# Editing a minibinder against a Nitrobacteraceae DUF4145 domain-containing protein

Target sequence: MPDSDAPLEGKYELQFKKHFEEIDELALTVLKSHLIMESAIDNIIRLVFFHPNLVLDARVSFFMKVQMVRAYALHENEMTIWKLILAISELRNEIAHSLEGAKRETRVASLRKLYLSEAPDLADRHKDYPDHLIVVFASSLCTGFLGEMEQDLTFLRKHIDSIAVRSVPKNKDGTPKKKK

Starting binder, a 72-residue minibinder: MTKKEYIEKYAEAYLKSKKGKVIKEVHPNFLEYLEEELDIVKDFSDEIKDEVLELGKKGAQYSSFYEILEKL

The predicted pose of the binder on its target:
């Protein structure tokens, strides 16, 4: 009896573990890819909003968070990379909800098509790789984009913060807080 | 360190990075993250690992916020 199951106290935790025990390479790859993308998206939200917890604690969906970050994009708002980011997330949702896999195959095919159209210079070399490698490649493209955006915004935010230190916070009635 | 010195240090280092390298490597944690989380990554050939890194660099080229940073 494997004791890697330190006593699972929650029904949800056991159910999650059963779903991913004996999981194929694709399912685990998709789950992990989504997690790192969501971390990057959350970090960008923390950088662009002065009060990010008003968004993050509101339990907005991953889709809505991606839309917020996309809306903040300087020139990238129309790029298909956003569709690829969402396609990885939709595949993760399909894997989590479907035991039969029929819609999984459709989602994987859509993801592959999007990825190959996004990297046409690599399409001939990559078209025959197995599904889990396509997800890894698509995820690397997406996280490279999001990671660079996060880093650029980190530098921009530090500049903004240095300017904002000279401003005076306001009370609820609009008067300066620092005055007695 | 003064605020002026802080800003100049970080803006100058960033601009040198961008002008000296068009492409930042994949966030150094993505391949490392996968290696920690997926056993199959340890079996990836050097060719596949290079493709993963190349794709991260390609994705990084999509971001254009550095154009604002260059003007700071």
């Amino acid at each position: 009896m494997p004791d890697s199951d330190a006593p699972l106290e929650g029904k949800y935790e056991l159910q999650f573990k059963k779903h991913f025990e004996e999981i194929d390479e694709l399912a685990l790859t998709v789950l992990k890819s989504h997690l790192i993308m969501e971390s990057a998206i959350d970090n960008i939200i923390r950088l662009v909003f002065f009060h990010p917890n008003l968004v993050l604690d509101a339990r907005v969906s991953f889709f809505m968070k991606v839309q917020m970050v996309r809306a903040y994009a300087l020139h990238e708002n129309e790029m298909t990379i956003w569709k690829l980011i969402l396609a990885i997330s939709e595949l993760r949702n399909e894997i989590a909800h479907s035991l039969e896999g029929a819609k999984r195959e459709t989602r994987v095919a859509s993801l592959r098509k999007l990825y190959l159209s996004e990297a046409p210079d690599l399409a001939d070399r990559h078209k025959d790789y197995p599904d889990h490698l396509i997800v890894v490649f698509a995820s690397s493209l997406c996280t490279g984009f999001l990671g660079e955006m996060e880093q650029d915004l980190t530098f921009l935010r530090k500049h903004i913060d240095s300017i904002a230190v000279r401003s005076v916070p306001k009370n609820k009635d609009g008067t300066p807080k620092k005055k007695k | 360190m003064t605020k002026k010195e802080y800003i100049e240090k970080y803006a100058e280092a960033y601009l040198k990075s961008k002008k000296g390298k068009v492409i930042k490597e994949v966030h150094p944690n993505f391949l490392e993250y996968l290696e920690e989380e997926l056993d199959i990554v340890k079996d990836f050939s050097d060719e596949i690992k290079d493709e993963v890194l190349e794709l991260g660099k390609k994705g990084a080229q999509y971001s254009s916020f550095y154009e604002i940073l260059e003007k700071l």

All structures and effects on binding were predicted by computer rather than measured.

## Trial 1: E37I+F65M

Were the binder to take on E37I+F65M, the predicted result would be a large improvement in binding. In the binder's second helix, Glu37 had formed a salt bridge with target Lys32, whereas the nonpolar Ile37 lay against target Ser140 and Thr143. In the fourth helix, Met65 kept only target Asp152 and Leu153 from the broad patch that Phe65 had covered.

The binder also shifted, bringing its Tyr14 to target Glu148 and its Val22 to target Phe155. The gain may have come from this new seating, and neither edit could be credited alone. Both were carried forward, making this design the reference.

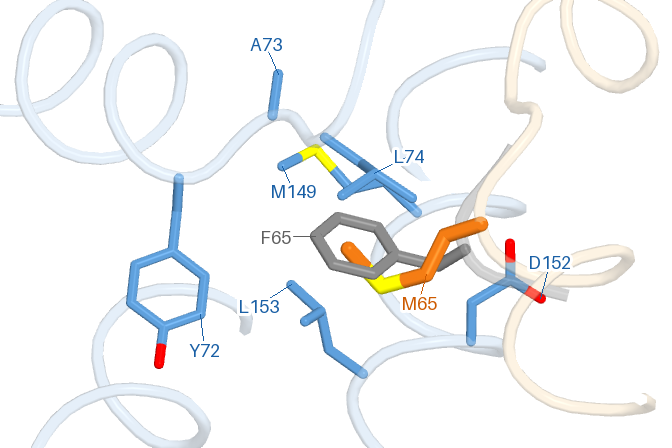
F65M near target Tyr72, Leu74, Met149, Asp152 and Leu153, with the old side chain in gray, the new one in orange and target residues in blue. Only one of the repeated predictions is pictured each time, with dashes for its possible hydrogen bonds; the text counts only contacts that most of the models share.

## Trial 2: K58R

Applied to the reference, K58R was predicted to be neutral for binding. Like lysine, arginine at this third-helix position rested on target Ala119 and Leu141 and formed a salt bridge with target Asp121. Either long, positively charged side chain apparently served. The edit was not kept.

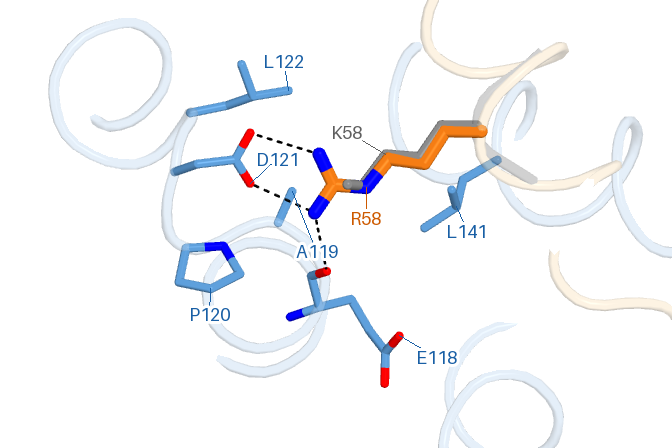
K58R near target Ala119, Asp121 and Leu141.

## Trial 3: V22I

Variant V22I was computed to be affinity-preserving. Binder Val22, in a loop, touched the ring of target Phe155, and isoleucine did the same. Its extra carbon found no new partner, and the reference stayed unchanged.

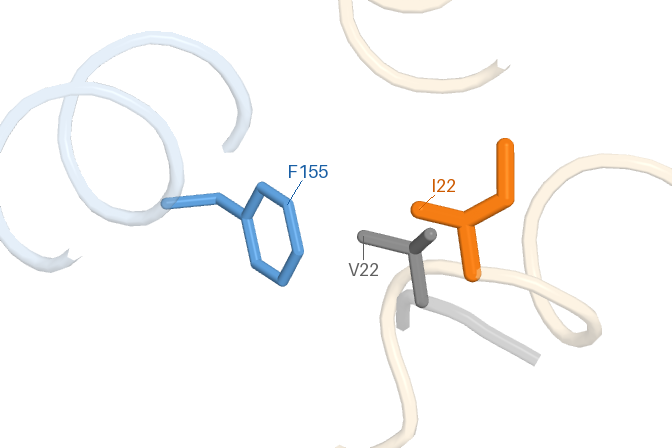
V22I beside target Phe155.

## Trial 4: Y33K+Y62L

Once Y33K+Y62L was introduced, the binder became a weaker one in the prediction. Binder Tyr33, in the second helix, had lain across target Ile36 and Ala40 while hydrogen-bonding to target Asn43 and Glu150. Lysine kept much of the packing but traded those bonds for one to target Ser39.

In the third helix, binder Tyr62 had contacted target Met79, Ile81 and Phe145 and hydrogen-bonded to target Glu118. Leucine, with no ring or hydroxyl, merely touched target Glu118 and Leu141. Either loss could have explained the decline, and both edits were dropped.

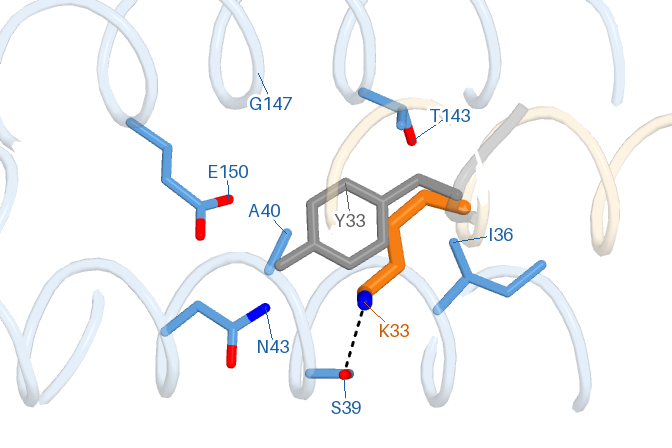
Y33K near target Ile36, Ser39, Ala40, Asn43 and Glu150.

## Trial 5: I37H

Judged against the reference, the I37H variant's predicted hold on the target was far looser. Histidine left target Ser140 and Thr143 for target Lys32, the partner of the original glutamate. The binder moved as well, losing the contacts of its Tyr14 with target Glu148 and its Val22 with target Phe155.

Both polar residues tried at position 37 thus sat by the target's lysine, suggesting that a compact nonpolar side chain helped hold the favored seating. Ile37 stayed.

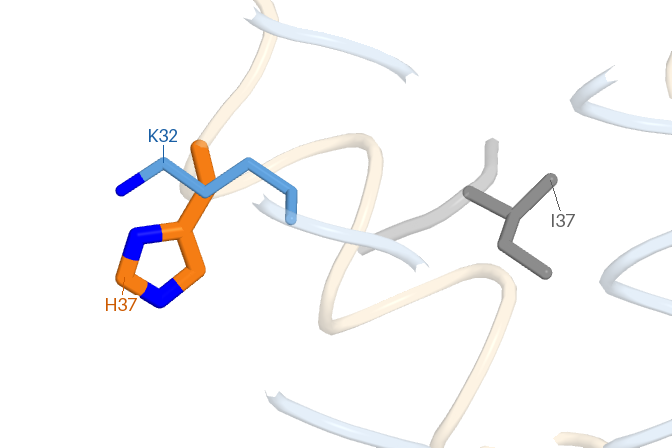
I37H near target Lys32, with the old binder laid onto the new pose.

## Trial 6: K58W+M65N

Modelling suggested that K58W+M65N hindered recognition of the target. Tryptophan at binder position 58 could not form lysine's salt bridge with target Asp121 and touched only target Leu122. Binder Asn65 left methionine's partners, target Asp152 and Leu153, to hydrogen-bond with the target loop from Leu74 to Glu76.

The new bonds may not have repaid the lost charge pair and nonpolar packing, though the two effects could not be separated. Neither edit was retained.

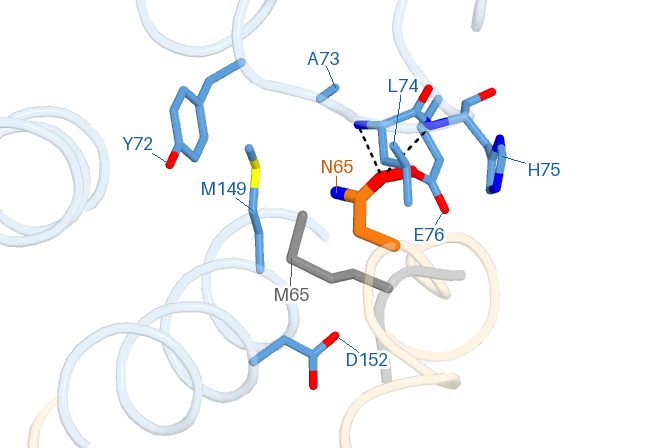
M65N near target Ala73, Leu74, His75, Glu76 and Asp152.

## Trial 7: I40V+A60P

Had the binder adopted I40V+A60P, the expected result would have been a large loss of binding. In the second helix, Ile40 had touched target Lys32 and Val136, while the shorter valine met target Leu28. In the third, Ala60 had touched target Glu148, while proline met target Leu141 and Phe145.

The binder shifted and its Tyr14 lost target Glu148. Proline lacks the backbone hydrogen that helices use for bonding, so distortion was plausible, but valine could also have contributed. The pair was discarded.

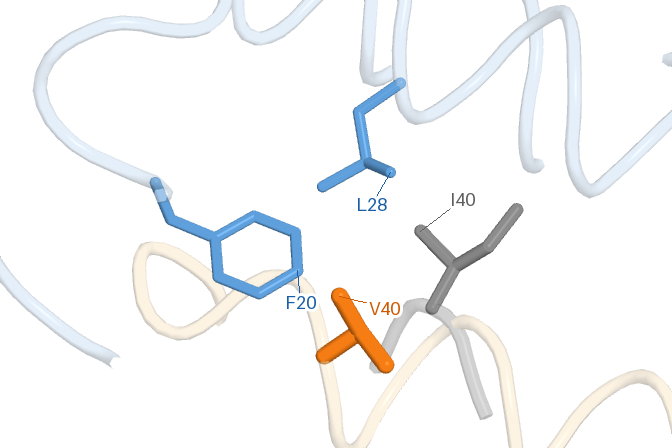
I40V near target Phe20 and Leu28, with the old binder laid onto the new pose.

## Trial 8: V26A+E36P

In this binder, V26A+E36P was predicted to be detrimental to binding. Binder Val26, in a loop, had only grazed target Gln151, and alanine made no lasting contact. Binder Pro36 touched target Ile36, just as the glutamate had.

These local contacts explained little. Elsewhere, binder Lys18 lost its salt bridge with target Glu148 and binder His27 its backbone bond to target Gln151, perhaps because proline disturbed the second helix. Neither edit was kept.

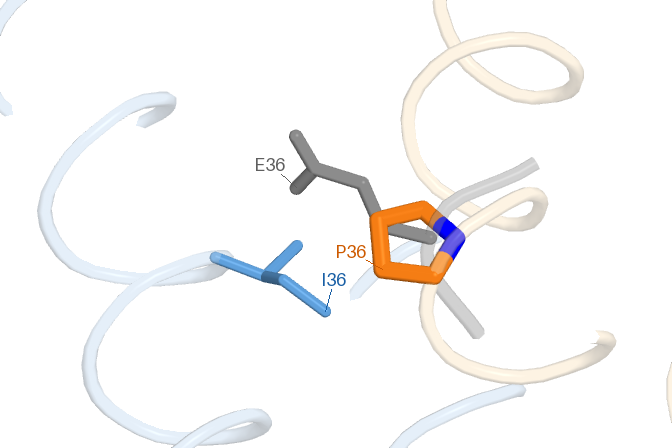
E36P beside target Ile36.

## Trial 9: Y14A+Y33F

Variant Y14A+Y33F was predicted to be affinity-lowering. Alanine in the binder's first helix could not replace the packing and hydrogen bond of Tyr14 with target Glu148. Binder Phe33, lacking tyrosine's hydroxyl, lost the bonds to target Asn43 and Glu150 and settled against target Ile36, Ser139 and Ser140.

Each edit removed a polar anchor, so either might have been responsible. Both tyrosines remained in the reference.

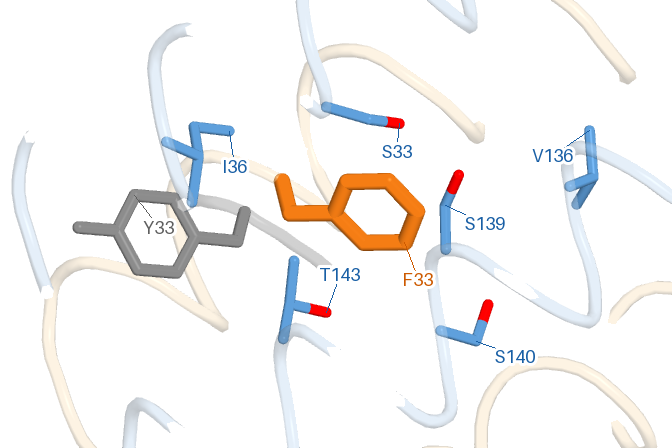
Y33F near target Ile36, Ser139 and Ser140, with the old binder laid onto the new pose.

## Trial 10: V52P

With V52P in place, the design became a much weaker binder in the model. Binder Val52, within the third helix, had rested on target Phe137 and made a backbone hydrogen bond to target Ser140. Proline did neither, only brushing target Val136 and Ser140.

Distant contacts with target Gln151 and Phe155 vanished too, suggesting that a strained helix had unsettled the wider interface. The edit was rejected.

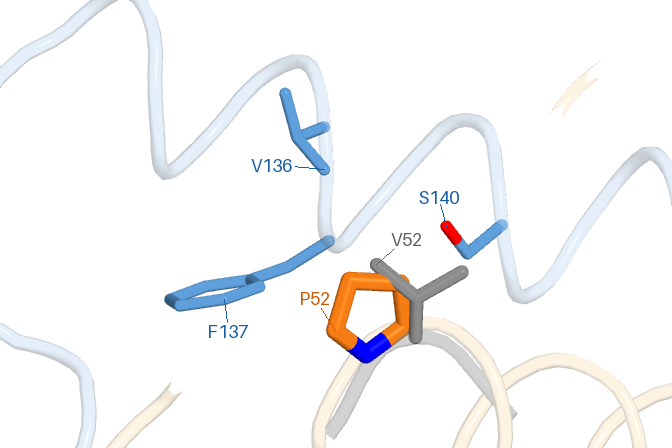
V52P near target Val136, Phe137 and Ser140.

## Trial 11: L55H

Compared with the reference, the L55H variant's computed grip was neither firmer nor looser. Binder Leu55, in the third helix, nestled among target Tyr115, Leu122, Phe137, Ser140 and Leu141. Histidine kept all but the last and added a hydrogen bond to target Tyr115, which may have offset the cost of placing a polar ring in a largely nonpolar site. Leucine stayed.

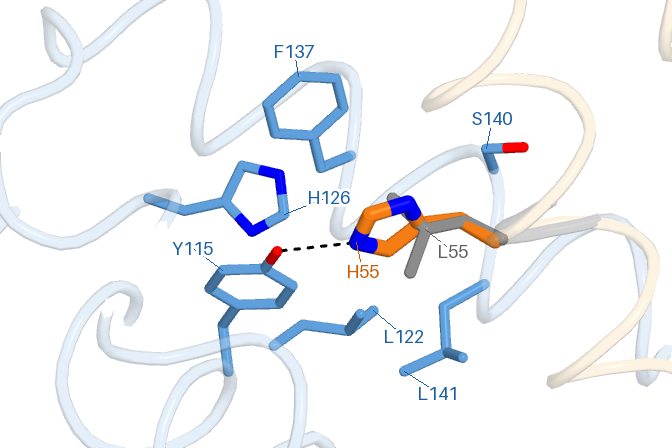
L55H among target Tyr115, Leu122, Phe137, Ser140 and Leu141.

## Trial 12: F30Q

The model suggested that F30Q enhanced recognition of the target. Binder Phe30, early in the second helix, had lain over target Gly144, Gly147 and Glu148. Glutamine touched only target Gly147, while binder Tyr14 gained a hydrogen bond to target Gln151 and binder Tyr62 reached target Leu141.

Glutamine's own contact did not explain the gain. A slimmer, flexible side chain may have let other residues settle better around this stretch of target helix. F30Q was carried forward into the new reference.

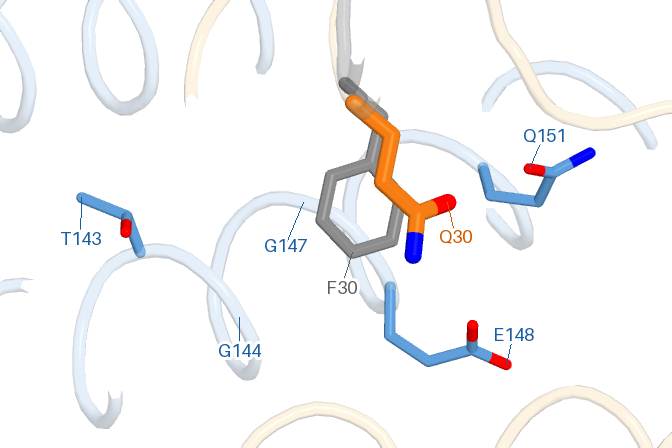
F30Q near target Gly144, Gly147, Glu148 and Gln151.

## Trial 13: K58R+I68F

Were the binder to acquire K58R+I68F, no real change in binding would be expected. Binder Arg58 again preserved the salt bridge with target Asp121. In the fourth helix, Phe68 touched target Leu74 as isoleucine had, so the larger ring seemed to add nothing. Neither edit was adopted.

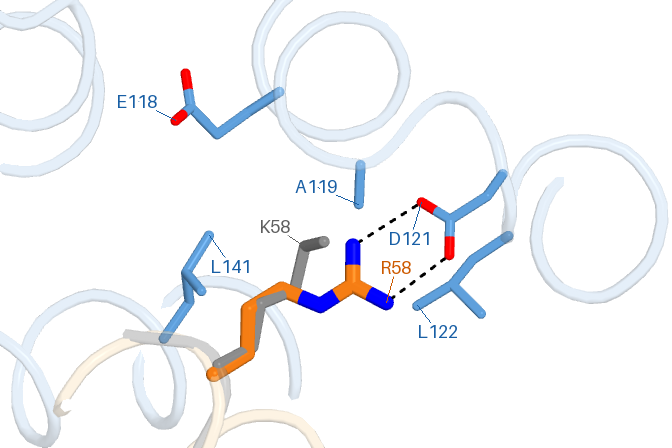
K58R near target Asp121, Leu122 and Leu141.

## Trial 14: Y33H

Applied to the reference, Y33H was computed to be neutral for binding. Histidine retained tyrosine's packing on target Ile36 and Ala40 and its hydrogen bond to target Glu150, but lost the bond to target Asn43. That bond therefore appeared dispensable when a polar ring still reached the glutamate. Tyr33 stayed.

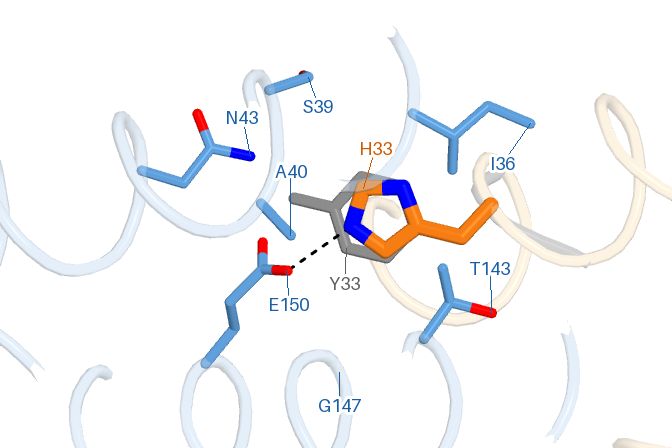
Y33H near target Ile36, Ala40, Asn43 and Glu150.

## Trial 15: E25R+Y33A

Variant E25R+Y33A was modelled as affinity-lowering. Binder Glu25, in a loop, had made a backbone hydrogen bond to target Gln151, which arginine scarcely reached. Binder Ala33 gave up tyrosine's hydrogen bonds and only skimmed target Ile36 and Thr143.

Every variant that lost the bond from position 33 to target Glu150 had fared worse, but each, including this one, carried a second edit. The pair was not kept.

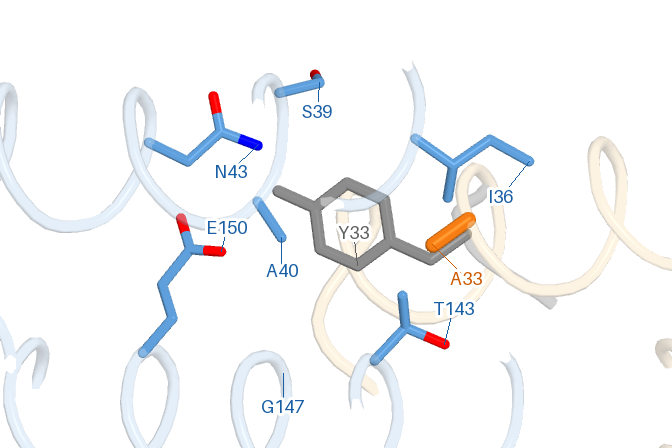
Y33A near target Ile36, Asn43, Thr143 and Glu150.

## The final design

The best design came from trial 12 and carried F30Q+E37I+F65M. It was predicted to bind far better than the starting binder, with a confidently modelled interface.

Final sequence: MTKKEYIEKYAEAYLKSKKGKVIKEVHPNQLEYLEEILDIVKDFSDEIKDEVLELGKKGAQYSSMYEILEKL

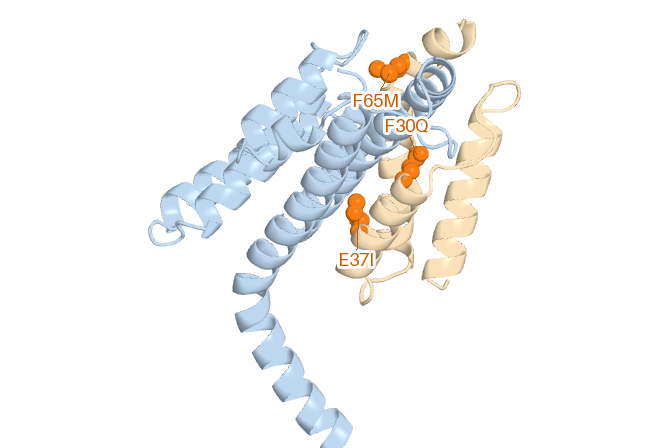
The whole final complex, with the target in pale blue, the binder in pale orange and the side chains that differ from the start as orange spheres.

## What this target wants from a binder

The predictions favored a compact nonpolar residue, isoleucine, at binder position 37 against target Ser140 and Thr143, and glutamine over phenylalanine at position 30 beside target Gly147. Nonpolar binder residues also covered target Phe155 (valine or isoleucine at 22), Leu153 (Met65) and Leu74 (isoleucine or phenylalanine at 68). Binder position 55, facing target Tyr115 and Phe137, accepted leucine or histidine.

The favored designs also kept several polar anchors: lysine or arginine at binder position 58 for target Asp121, tyrosine or histidine at 33 for target Glu150, and tyrosines at 14 and 62 for target Glu148 and Glu118. Evidence that these anchors were needed came only from paired edits.

The predictions argued most clearly against histidine at binder position 37 and proline at 52. Helical prolines at 36 and 60 were also suspect, though neither was tried alone, and extra bulk at 22 or 68 brought no predicted gain.